# Shaping a nanobody against an ECF sigma factor

The starting design is a nanobody (VHH) set against a largely helical surface of an ECF-subfamily RNA polymerase sigma-70 factor from Chitinophagaceae. All structures and binding effects here are computed predictions; none come from measurements.

Target sequence: MSLPTSYHEKELLLLISQGDEQAFEQLFNQYVPLLQPYLLNMLKSEQAVEDAIQNTFIRIWLQRDKLTDVEFPRTWITRIAVNECLNMLRRKQTEKKALDKWQEIAPSQSGIETDTQFHQTRELVQQAIDKLSPQRRKIYEMSRLQGRPVSEIAEELGLSVQTVKNTLGISLELIREHLKNNGILIPAVVFWTFLGIF

Starting nanobody: QVQLQESGGGSVQAGGSLRLSCVASGSISSFLFVDWYRQAPGKQRELVAGIALFGLPEYGDFVKGRFTISRDNAKNTVYLQMDSLKPEDTAVYYCAAARNSGPSSGFNYWGHGTQVTVSS

A model of the two together, with the target as the first chain:
């Protein structure tokens, strides 16, 4: 039984399947506020939620050629996000009781056909982070790994807020460039939204 | 095996109100979504409202603030309060539920539908 989606959302999915980054950005911005409270309840960490959303939309982008076959985008996107949360909980070897609770609510395995490309993408991101200059890497890690606001980073390092923002922007472009040089193009919105640059 | 039972449909004059109920035979806290869809004769089925396990409610564009979806986990029930009804709201209303596992883009369970008729 097939149910219609809104005309606007169907149009976005078609454009995304053709590689339209602006349509992807619209979808991203639509879903982030819908997913955040759900994922926060699972992960209990704002930074972990941001990482889960990034990974979710990387996975969606890598599968974009299948989007025209998606009848119920909200359920599809939410399933990917929940499965990413479960993957994150397993990777951290979180308490078995917590993992068992969430597996009962959302038992699933992610689509196997995208796992290899997703893991390659994550490895390339880590390689790019490792190639950043020491100051760029430090600022990136303070922002992403420690979750520190740009103003706090600037104060601690004796830099202006604008310098910290510019450094994060350069780091993100270097990461995207590394991915592109290895055949993987990921829209910028996935990386920029949570760094406080905008 | 989960069953969804809709109730609360019926006939009402324009401007009136109805409250639909969707009762699940299992815990609704195990579903990612419980949605209401509607289908009028000769038209495609369309989303009316949806409620996620811990997320905010969502509504179809045509709702324009007239309907409210809510849930009562203790009663395993999702409600659709429909106010300011118009003749164009006449349709069969279906409850649907999705788990994390199941059809990659679909719902695992559907109710049989309840008729809503709004006369001018």
């Amino acid at each position: 039984m097939s149910l219609p989606t809104s005309y606007h959302e169907k149009e976005l999915l078609l454009l995304i399947s053709q590689g339209d980054e602006q349509a992807f950005e619209q979808l991203f911005n639509q879903y982030v506020p819908l997913l955040q409270p759900y994922l926060l309840n699972m992960l209990k960490s704002e930074q972990a939620v941001e990482d889960a959303i990034q990974n979710t939309f990387i996975r969606i982008w890598l599968q974009r050629d299948k989007l025209t076959d998606v009848e119920f985008p909200r359920t599809w996107i939410t399933r990917i996000a929940v499965n990413e949360c479960l993957n994150m909980l397993r990777r951290k070897q979180t308490e078995k009781k917590a993992l068992d609770k969430w597996q009962e609510i959302a038992p699933s395995q992610s689509g196997i056909e995208t796992d290899t490309q997703f893991h390659q993408t994550r490895e390339l991101v880590q390689q790019a982070i490792d190639k950043l200059s020491p100051q760029r890497r430090k600022i990136y890690e303070m922002s992403r790994l420690q979750g520190r606001p740009v103003s706090e980073i600037a104060e601690e390092l004796g830099l202006s807020v604008q310098t910290v923002k510019n450094t994060l922007g350069i780091s993100l472009e270097l990461i995207r460039e590394h991915l592109k040089n290895n055949g993987i193009l990921i829209p910028a919105v996935v990386f920029w939204t949570f760094l406080g640059i905008f | 095996q989960v069953q969804l039972q809709e109730s609360g449909g019926g006939s009402v004059q324009a401007g009136g109100s109805l409250r639909l109920s969707c009762v699940a035979s299992g815990s609704i806290s195990s579903f990612l979504f419980v949605d209401w869809y509607r289908q009028a004769p000769g038209k495609q089925r369309e989303l009316v409202a949806g409620i996620a396990l811990f997320g905010l409610p969502e509504y179809g564009d045509f709702v324009k603030g007239r309907f409210t979806i809510s849930r009562d986990n203790a009663k395993n029930t999702v409600y659709l309060q429909m106010d300011s009804l118009k003749p164009e709201d006449t349709a069969v209303y279906y409850c649907a539920a999705a788990r994390n596992s199941g059809p990659s883009s679909g719902f695992n369970y559907w109710g049989h539908g309840t008729q809503v008729t709004v006369s001018s």

Numbering is sequential along each chain, with no antibody scheme applied.

The binder's CDR3 makes hydrogen bonds to target Phe72, Arg79 and Asn83. Its CDR1 lies across target Arg74, Thr75, Thr78 and Arg79, and its CDR2 covers target Tyr38. Binder Asp35 and Glu58 form salt bridges with target Arg74, while framework Tyr37 and Trp110 rest on target Phe72.

Each candidate is compared with the baseline, the best design so far, and replaces it only if predicted to be better.

## 1. F54Y/F107W

For F54Y/F107W, the model expects binding to fall. In the baseline, binder Phe54 of CDR2 packs against target Tyr38, Asn41 and Trp102, and Phe107 of CDR3 against target Phe72 and Thr75. The added hydroxyl or the larger ring may fit poorly, but the candidate has no reliable pose to show which.

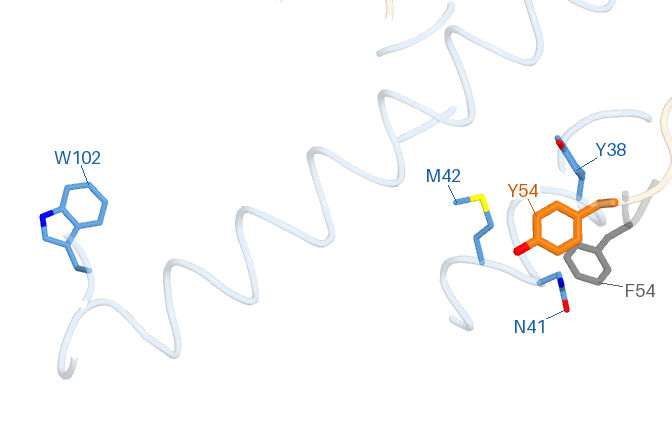
F54Y near target Tyr38, Asn41, Met42 and Trp102, with the old side chain gray, the new one orange and target residues blue. These views use one predicted model apiece and draw its polar contacts as dashes; a bond that most other predictions lack is treated as absent in the text.

## 2. G106Q

Note: G106Q is expected to weaken the complex with the target. Binder Gly106, in CDR3, hydrogen-bonds through its backbone to target Arg79. Glutamine adds bulk and restricts the backbone, which may be awkward in this version of the binder, though its placement is uncertain.

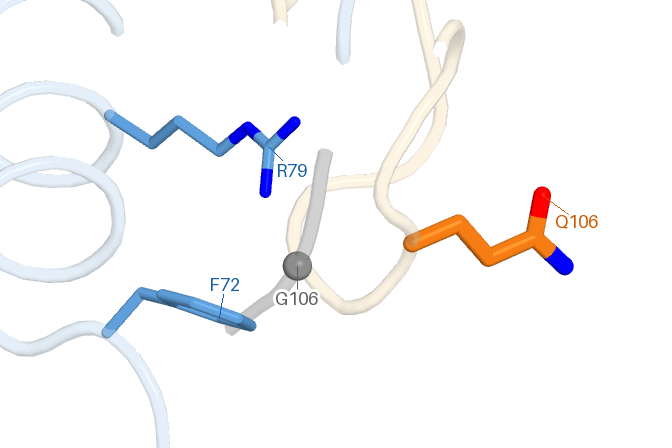
G106Q overlaid on the baseline pose, with target Phe72 and Arg79.

## 3. F107R

If the binder takes on F107R, its engagement with the target will likely be impaired. No dependable pose emerges. Arginine removes the ring lying on target Phe72 and Thr75 and brings positive charge near target Arg79, either of which could explain the loss.

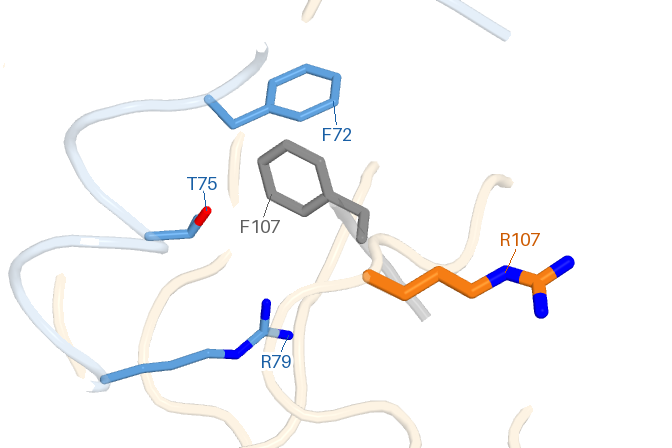
F107R overlaid on the baseline pose, with target Phe72, Thr75 and Arg79.

## 4. A98E

In this binder, A98E is predicted to reduce binding sharply. Binder Ala98, in CDR3, only grazes target Thr75 and Arg79. Glutamate might seem a good partner for that arginine, yet the complex cannot be modelled with confidence. There may be too little room for a long, charged side chain.

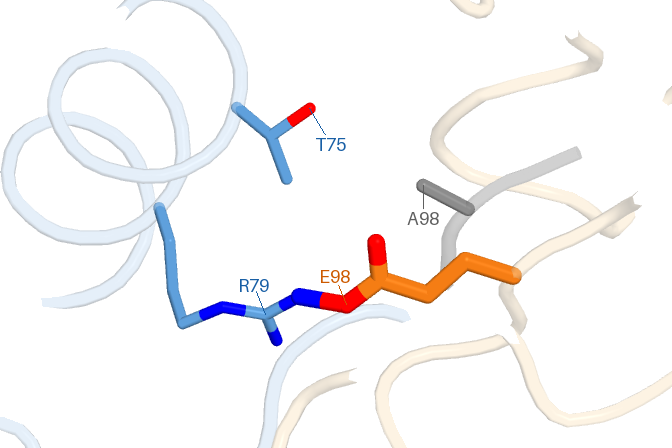
A98E beside target Thr75 and Arg79.

## 5. S104G/F107W

S104G/F107W — predicted call: worse. Binder Ser104, in CDR3, brushes target Trp76 and Arg79, and the new arrangement is unresolved. Both candidates containing Trp107 lose ground, hinting that its ring is too large, but neither tests it alone.

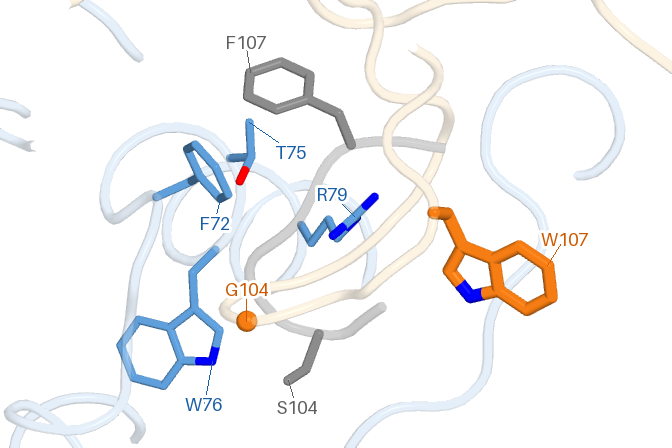
S104G/F107W overlaid on the baseline pose, with target Phe72, Thr75, Trp76 and Arg79.

## 6. G50S

For G50S, the model expects binding to fall. Binder Gly50, in CDR2, makes only slight contact with target Arg74, and the serine variant has no trustworthy pose. Even a small side chain may crowd this salt-bridged arginine.

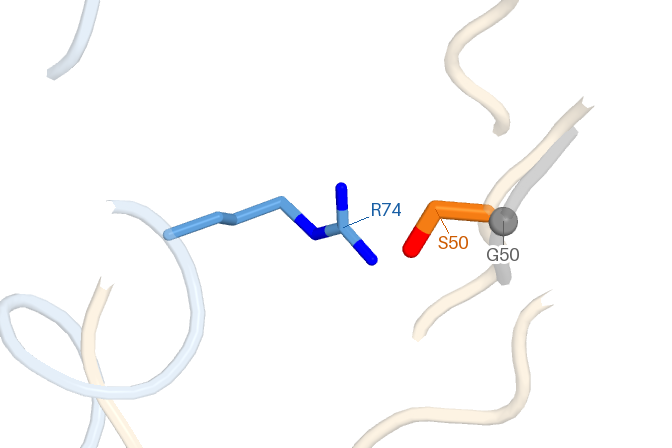
G50S overlaid on the baseline pose, with target Arg74.

## 7. F33L

Note: F33L is expected to strengthen the complex with the target. Binder Phe33, in CDR1, packs against target Arg74, Thr75 and Thr78. Leucine keeps Arg74 and Thr75, while neighbouring binder Leu32 takes over Thr78, and binder Ser105 gains a hydrogen bond to the backbone of target Phe72. A smaller side chain that is still substantially hydrophobic may seat better on this helix. F33L joins the baseline.

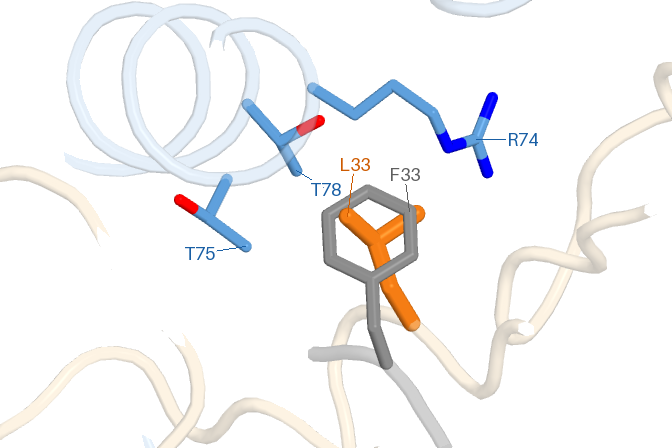
F33L against target Arg74, Thr75 and Thr78.

## 8. D35E/F107L

If the binder takes on D35E/F107L, its engagement with the target will likely be severely impaired. Binder Asp35, in CDR1, forms a salt bridge with target Arg74; glutamate keeps the charge but lengthens its reach. Leu107 removes the aromatic ring from target Phe72. With no credible pose, either mutation could be responsible.

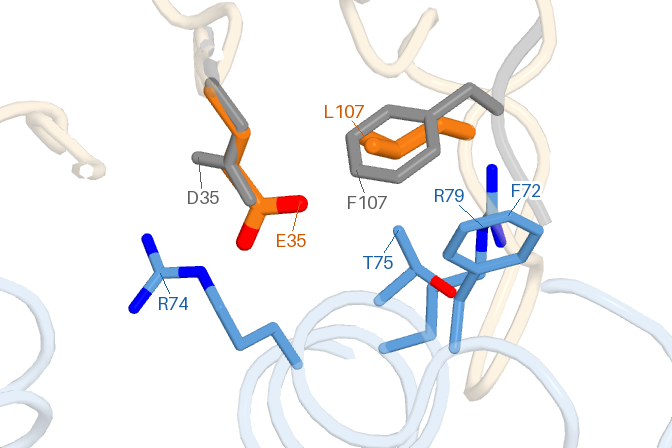
D35E/F107L overlaid on the baseline pose, with target Phe72, Arg74, Thr75 and Arg79.

## 9. A98V

In this binder, A98V is predicted to reduce binding. Valine packs on target Thr75, as alanine does in the current baseline, and binder Ala52 gains contact with target Tyr38. However, binder Leu32 leaves target Thr78, Asn100 leaves target Ile105, and Ser105 loses its bond to target Phe72. Together with A98E, this suggests that extra bulk here displaces the surrounding loops.

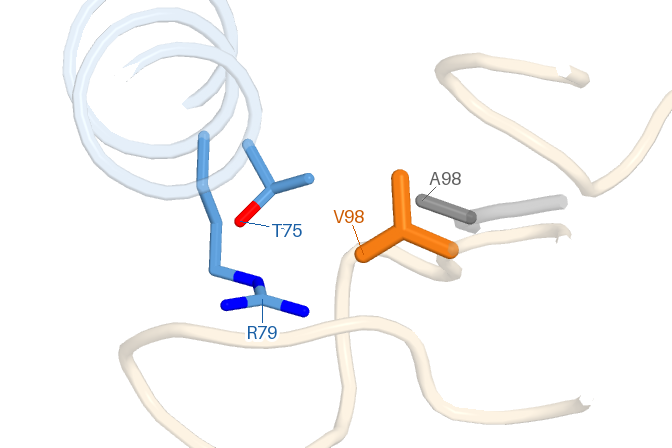
A98V beside target Thr75 and Arg79.

## 10. N100L/G106E

N100L/G106E — predicted call: much worse. Binder Asn100, in CDR3, hydrogen-bonds to target Asn83 and the backbone of target Ala106, and leucine has no polar side chain to do so. Glu106 adds charge where the binder's backbone bonds to target Thr75 and Arg79. The pose is uncertain, and the two effects cannot be separated.

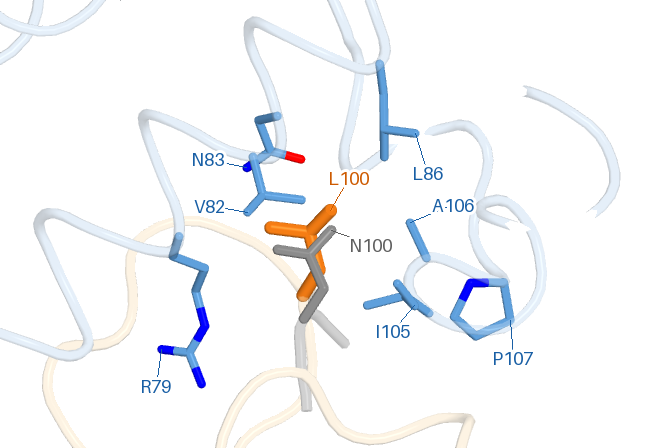
N100L among target Arg79, Val82, Asn83, Ile105 and Ala106.

## 11. F31W

For F31W, the model expects binding to hold about steady. Neither phenylalanine nor tryptophan at this CDR1 position makes lasting contact with the target, so the larger ring apparently has nothing to grip. The baseline keeps Phe31.

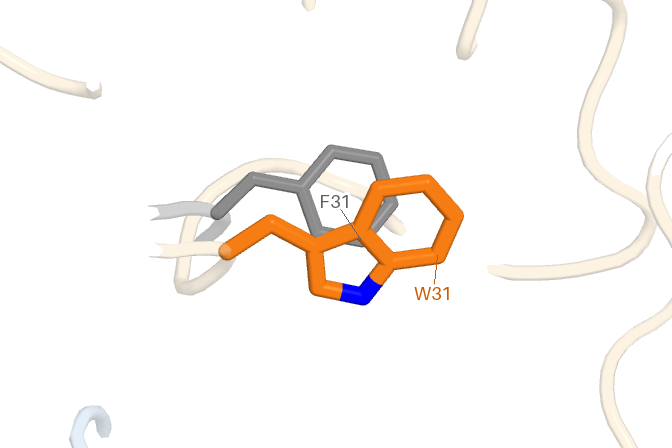
F31W, with no target residue close enough to draw.

## 12. L33I/N100F

Note: L33I/N100F is expected to weaken the complex with the target. Binder Ile33 retains target Arg74 and Thr75 and adds Thr78. Binder Phe100 packs on target Val82, Trp102, Ile105 and Ala106, but gives up the hydrogen bonds to Arg79, Asn83 and Ala106. Binder Gly106 also loses its bond to target Thr75. The extra packing seems not to repay the lost polar contacts.

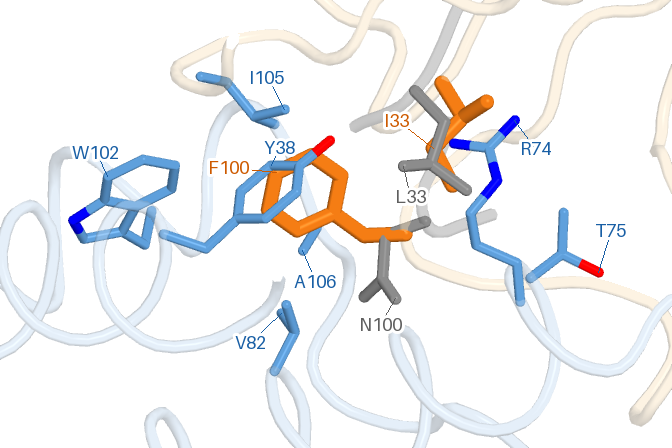
L33I/N100F with target Arg74, Thr75, Val82, Trp102, Ile105 and Ala106.

## 13. N100F

If the binder takes on N100F alone, its engagement with the target will likely be impaired. The ring makes the same contacts and forfeits the same hydrogen bonds, so this mutation is costly even without L33I. The site probably needs asparagine's amide, which can both donate and accept hydrogen bonds, more than added hydrophobic surface.

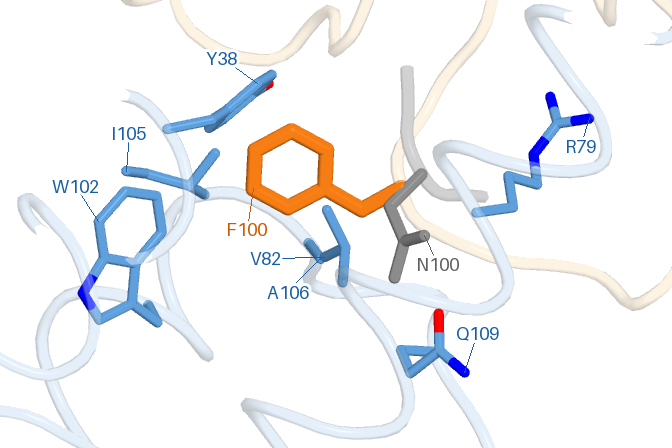
N100F among target Arg79, Val82, Trp102, Ile105 and Ala106.

## 14. A52F/G106Q

In this binder, A52F/G106Q is predicted to boost binding. Binder Ala52, in CDR2, only skims target Tyr38, whereas phenylalanine reaches target Leu34 and Thr78. Binder Gln106 keeps the backbone bond to target Arg79, loses that to Thr75, and gains a hydrogen bond to Glu71.

Elsewhere, binder Leu47 and Glu58 settle against the target's N-terminus. The Glu58 salt bridge lapses, as do the bonds from binder Asn100 to target Arg79 and from Ser105 to target Phe72. G106Q alone was unfavourable in the starting design, so its effect may depend on Leu33 or Phe52, or Phe52 may outweigh its cost. Both mutations enter the baseline.

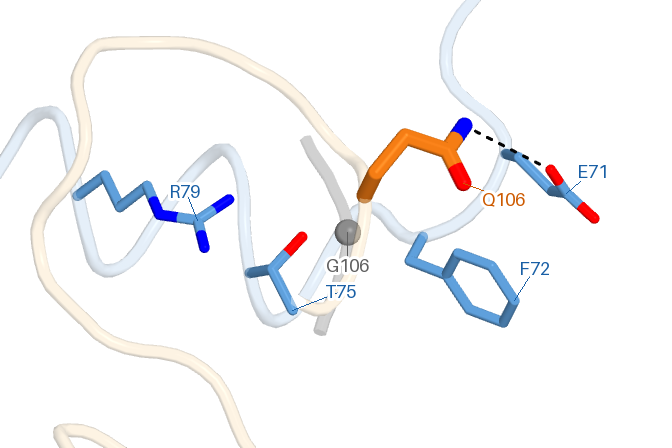
G106Q with target Glu71, Phe72, Thr75 and Arg79.

## 15. F52L/P103T

F52L/P103T — predicted call: worse. Binder Leu52 barely reaches target Leu34 and Thr78, while Thr103 in CDR3 keeps proline's backbone bond to target Trp76. Binder Glu58 regains its salt bridge but leaves target Met1. Thinner packing at position 52 is a plausible cause, though removing proline may also loosen CDR3.

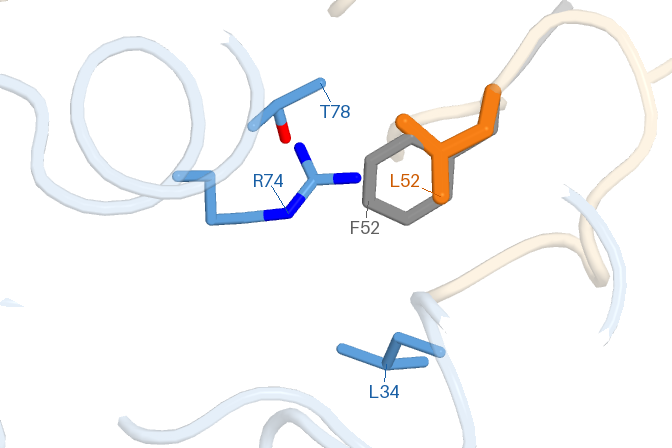
F52L near target Leu34, Arg74 and Thr78.

## 16. L33A

For L33A, the model expects binding to fall steeply. Binder Leu33 now rests on target Arg74, Thr75 and Thr78, and the alanine variant cannot be placed reliably. A methyl group probably leaves a gap: leucine improves on phenylalanine, but there appears to be a limit to shrinking this side chain.

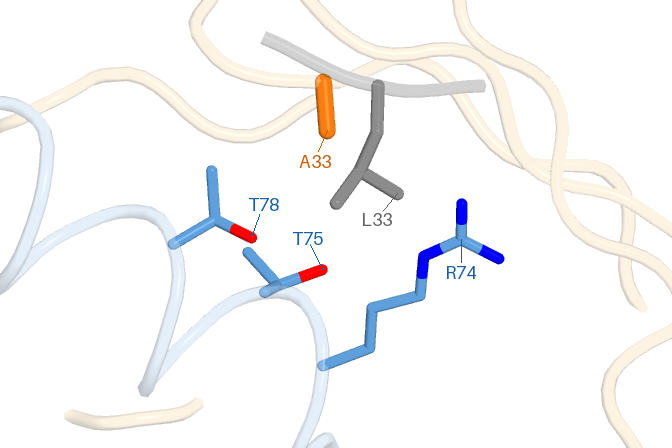
L33A facing target Arg74, Thr75 and Thr78.

## 17. S105G/F107Y

Note: S105G/F107Y is expected to strengthen the complex with the target. Binder Gly105, in CDR3, trades serine's contacts with target Val70, Glu71, Thr75 and Trp76 for a backbone-to-backbone hydrogen bond with Phe72. Binder Tyr107 preserves the packing on target Phe72 and Thr75.

Binder Glu58 recovers its salt bridge with target Arg74, Asn100 bonds to target Arg79 again, and Ser104 swaps a bond to target Arg79 for one to Trp76. Binder Phe52 leaves target Thr78. Glycine may let the loop settle while tyrosine keeps a ring of similar size, but neither is tested alone. Both are carried forward.

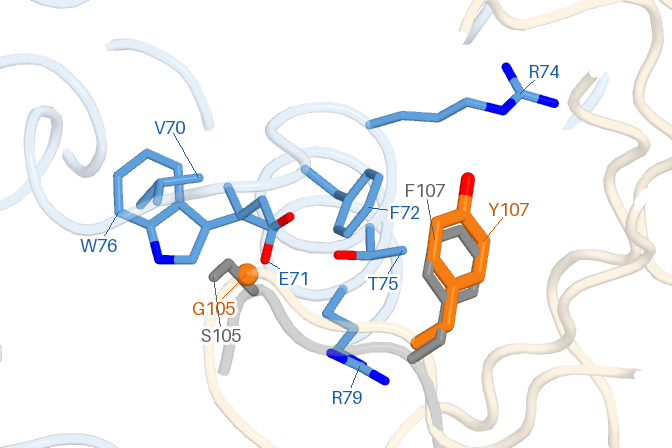
S105G/F107Y with target Val70, Glu71, Phe72, Thr75, Trp76 and Arg79.

## What this target wants from a binder

The best design carries F33L/A52F/S105G/G106Q/F107Y. It is predicted to bind far better than the start, with moderate confidence in the modelled interface.

Final nanobody: QVQLQESGGGSVQAGGSLRLSCVASGSISSFLLVDWYRQAPGKQRELVAGIFLFGLPEYGDFVKGRFTISRDNAKNTVYLQMDSLKPEDTAVYYCAAARNSGPSGQYNYWGHGTQVTVSS

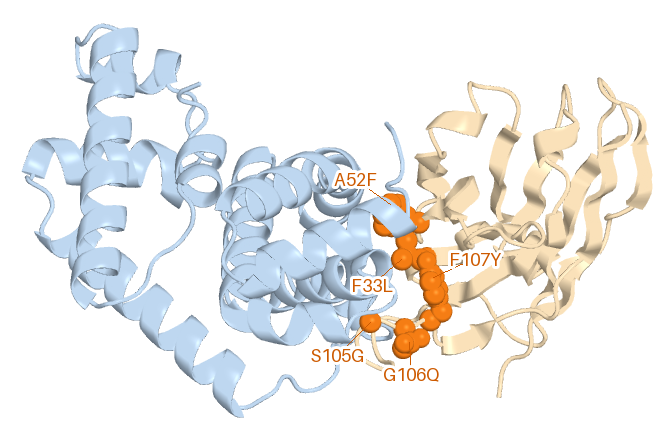
The final complex, with the target pale blue, the binder pale orange and side chains that differ from the start as orange spheres.

The predictions favour close packing on the target helix bearing Arg74, Thr75 and Thr78, with a medium hydrophobic side chain, leucine, at binder position 33. Target Arg74 pairs with acidic binder Asp35 and Glu58, and target Phe72 meets the aromatic rings of binder Tyr37, Tyr107 and Trp110. Binder Phe52 and Phe54 cover target Tyr38 in the final model.

They also favour a hydrogen-bonding CDR3. Its backbone and Asn108 engage target Arg79, Asn100 reaches target Asn83, and Gly105 and Gln106, each accepted as part of a pair, bond to target Phe72 and Glu71.

The predictions argue against enlarging binder Gly50 or Ala98, shrinking position 33 to alanine, making position 100 hydrophobic, or putting arginine at 107. Tryptophan and leucine at 107 are also suspect, though tested only in combination, and extra bulk at position 31 offers no expected gain.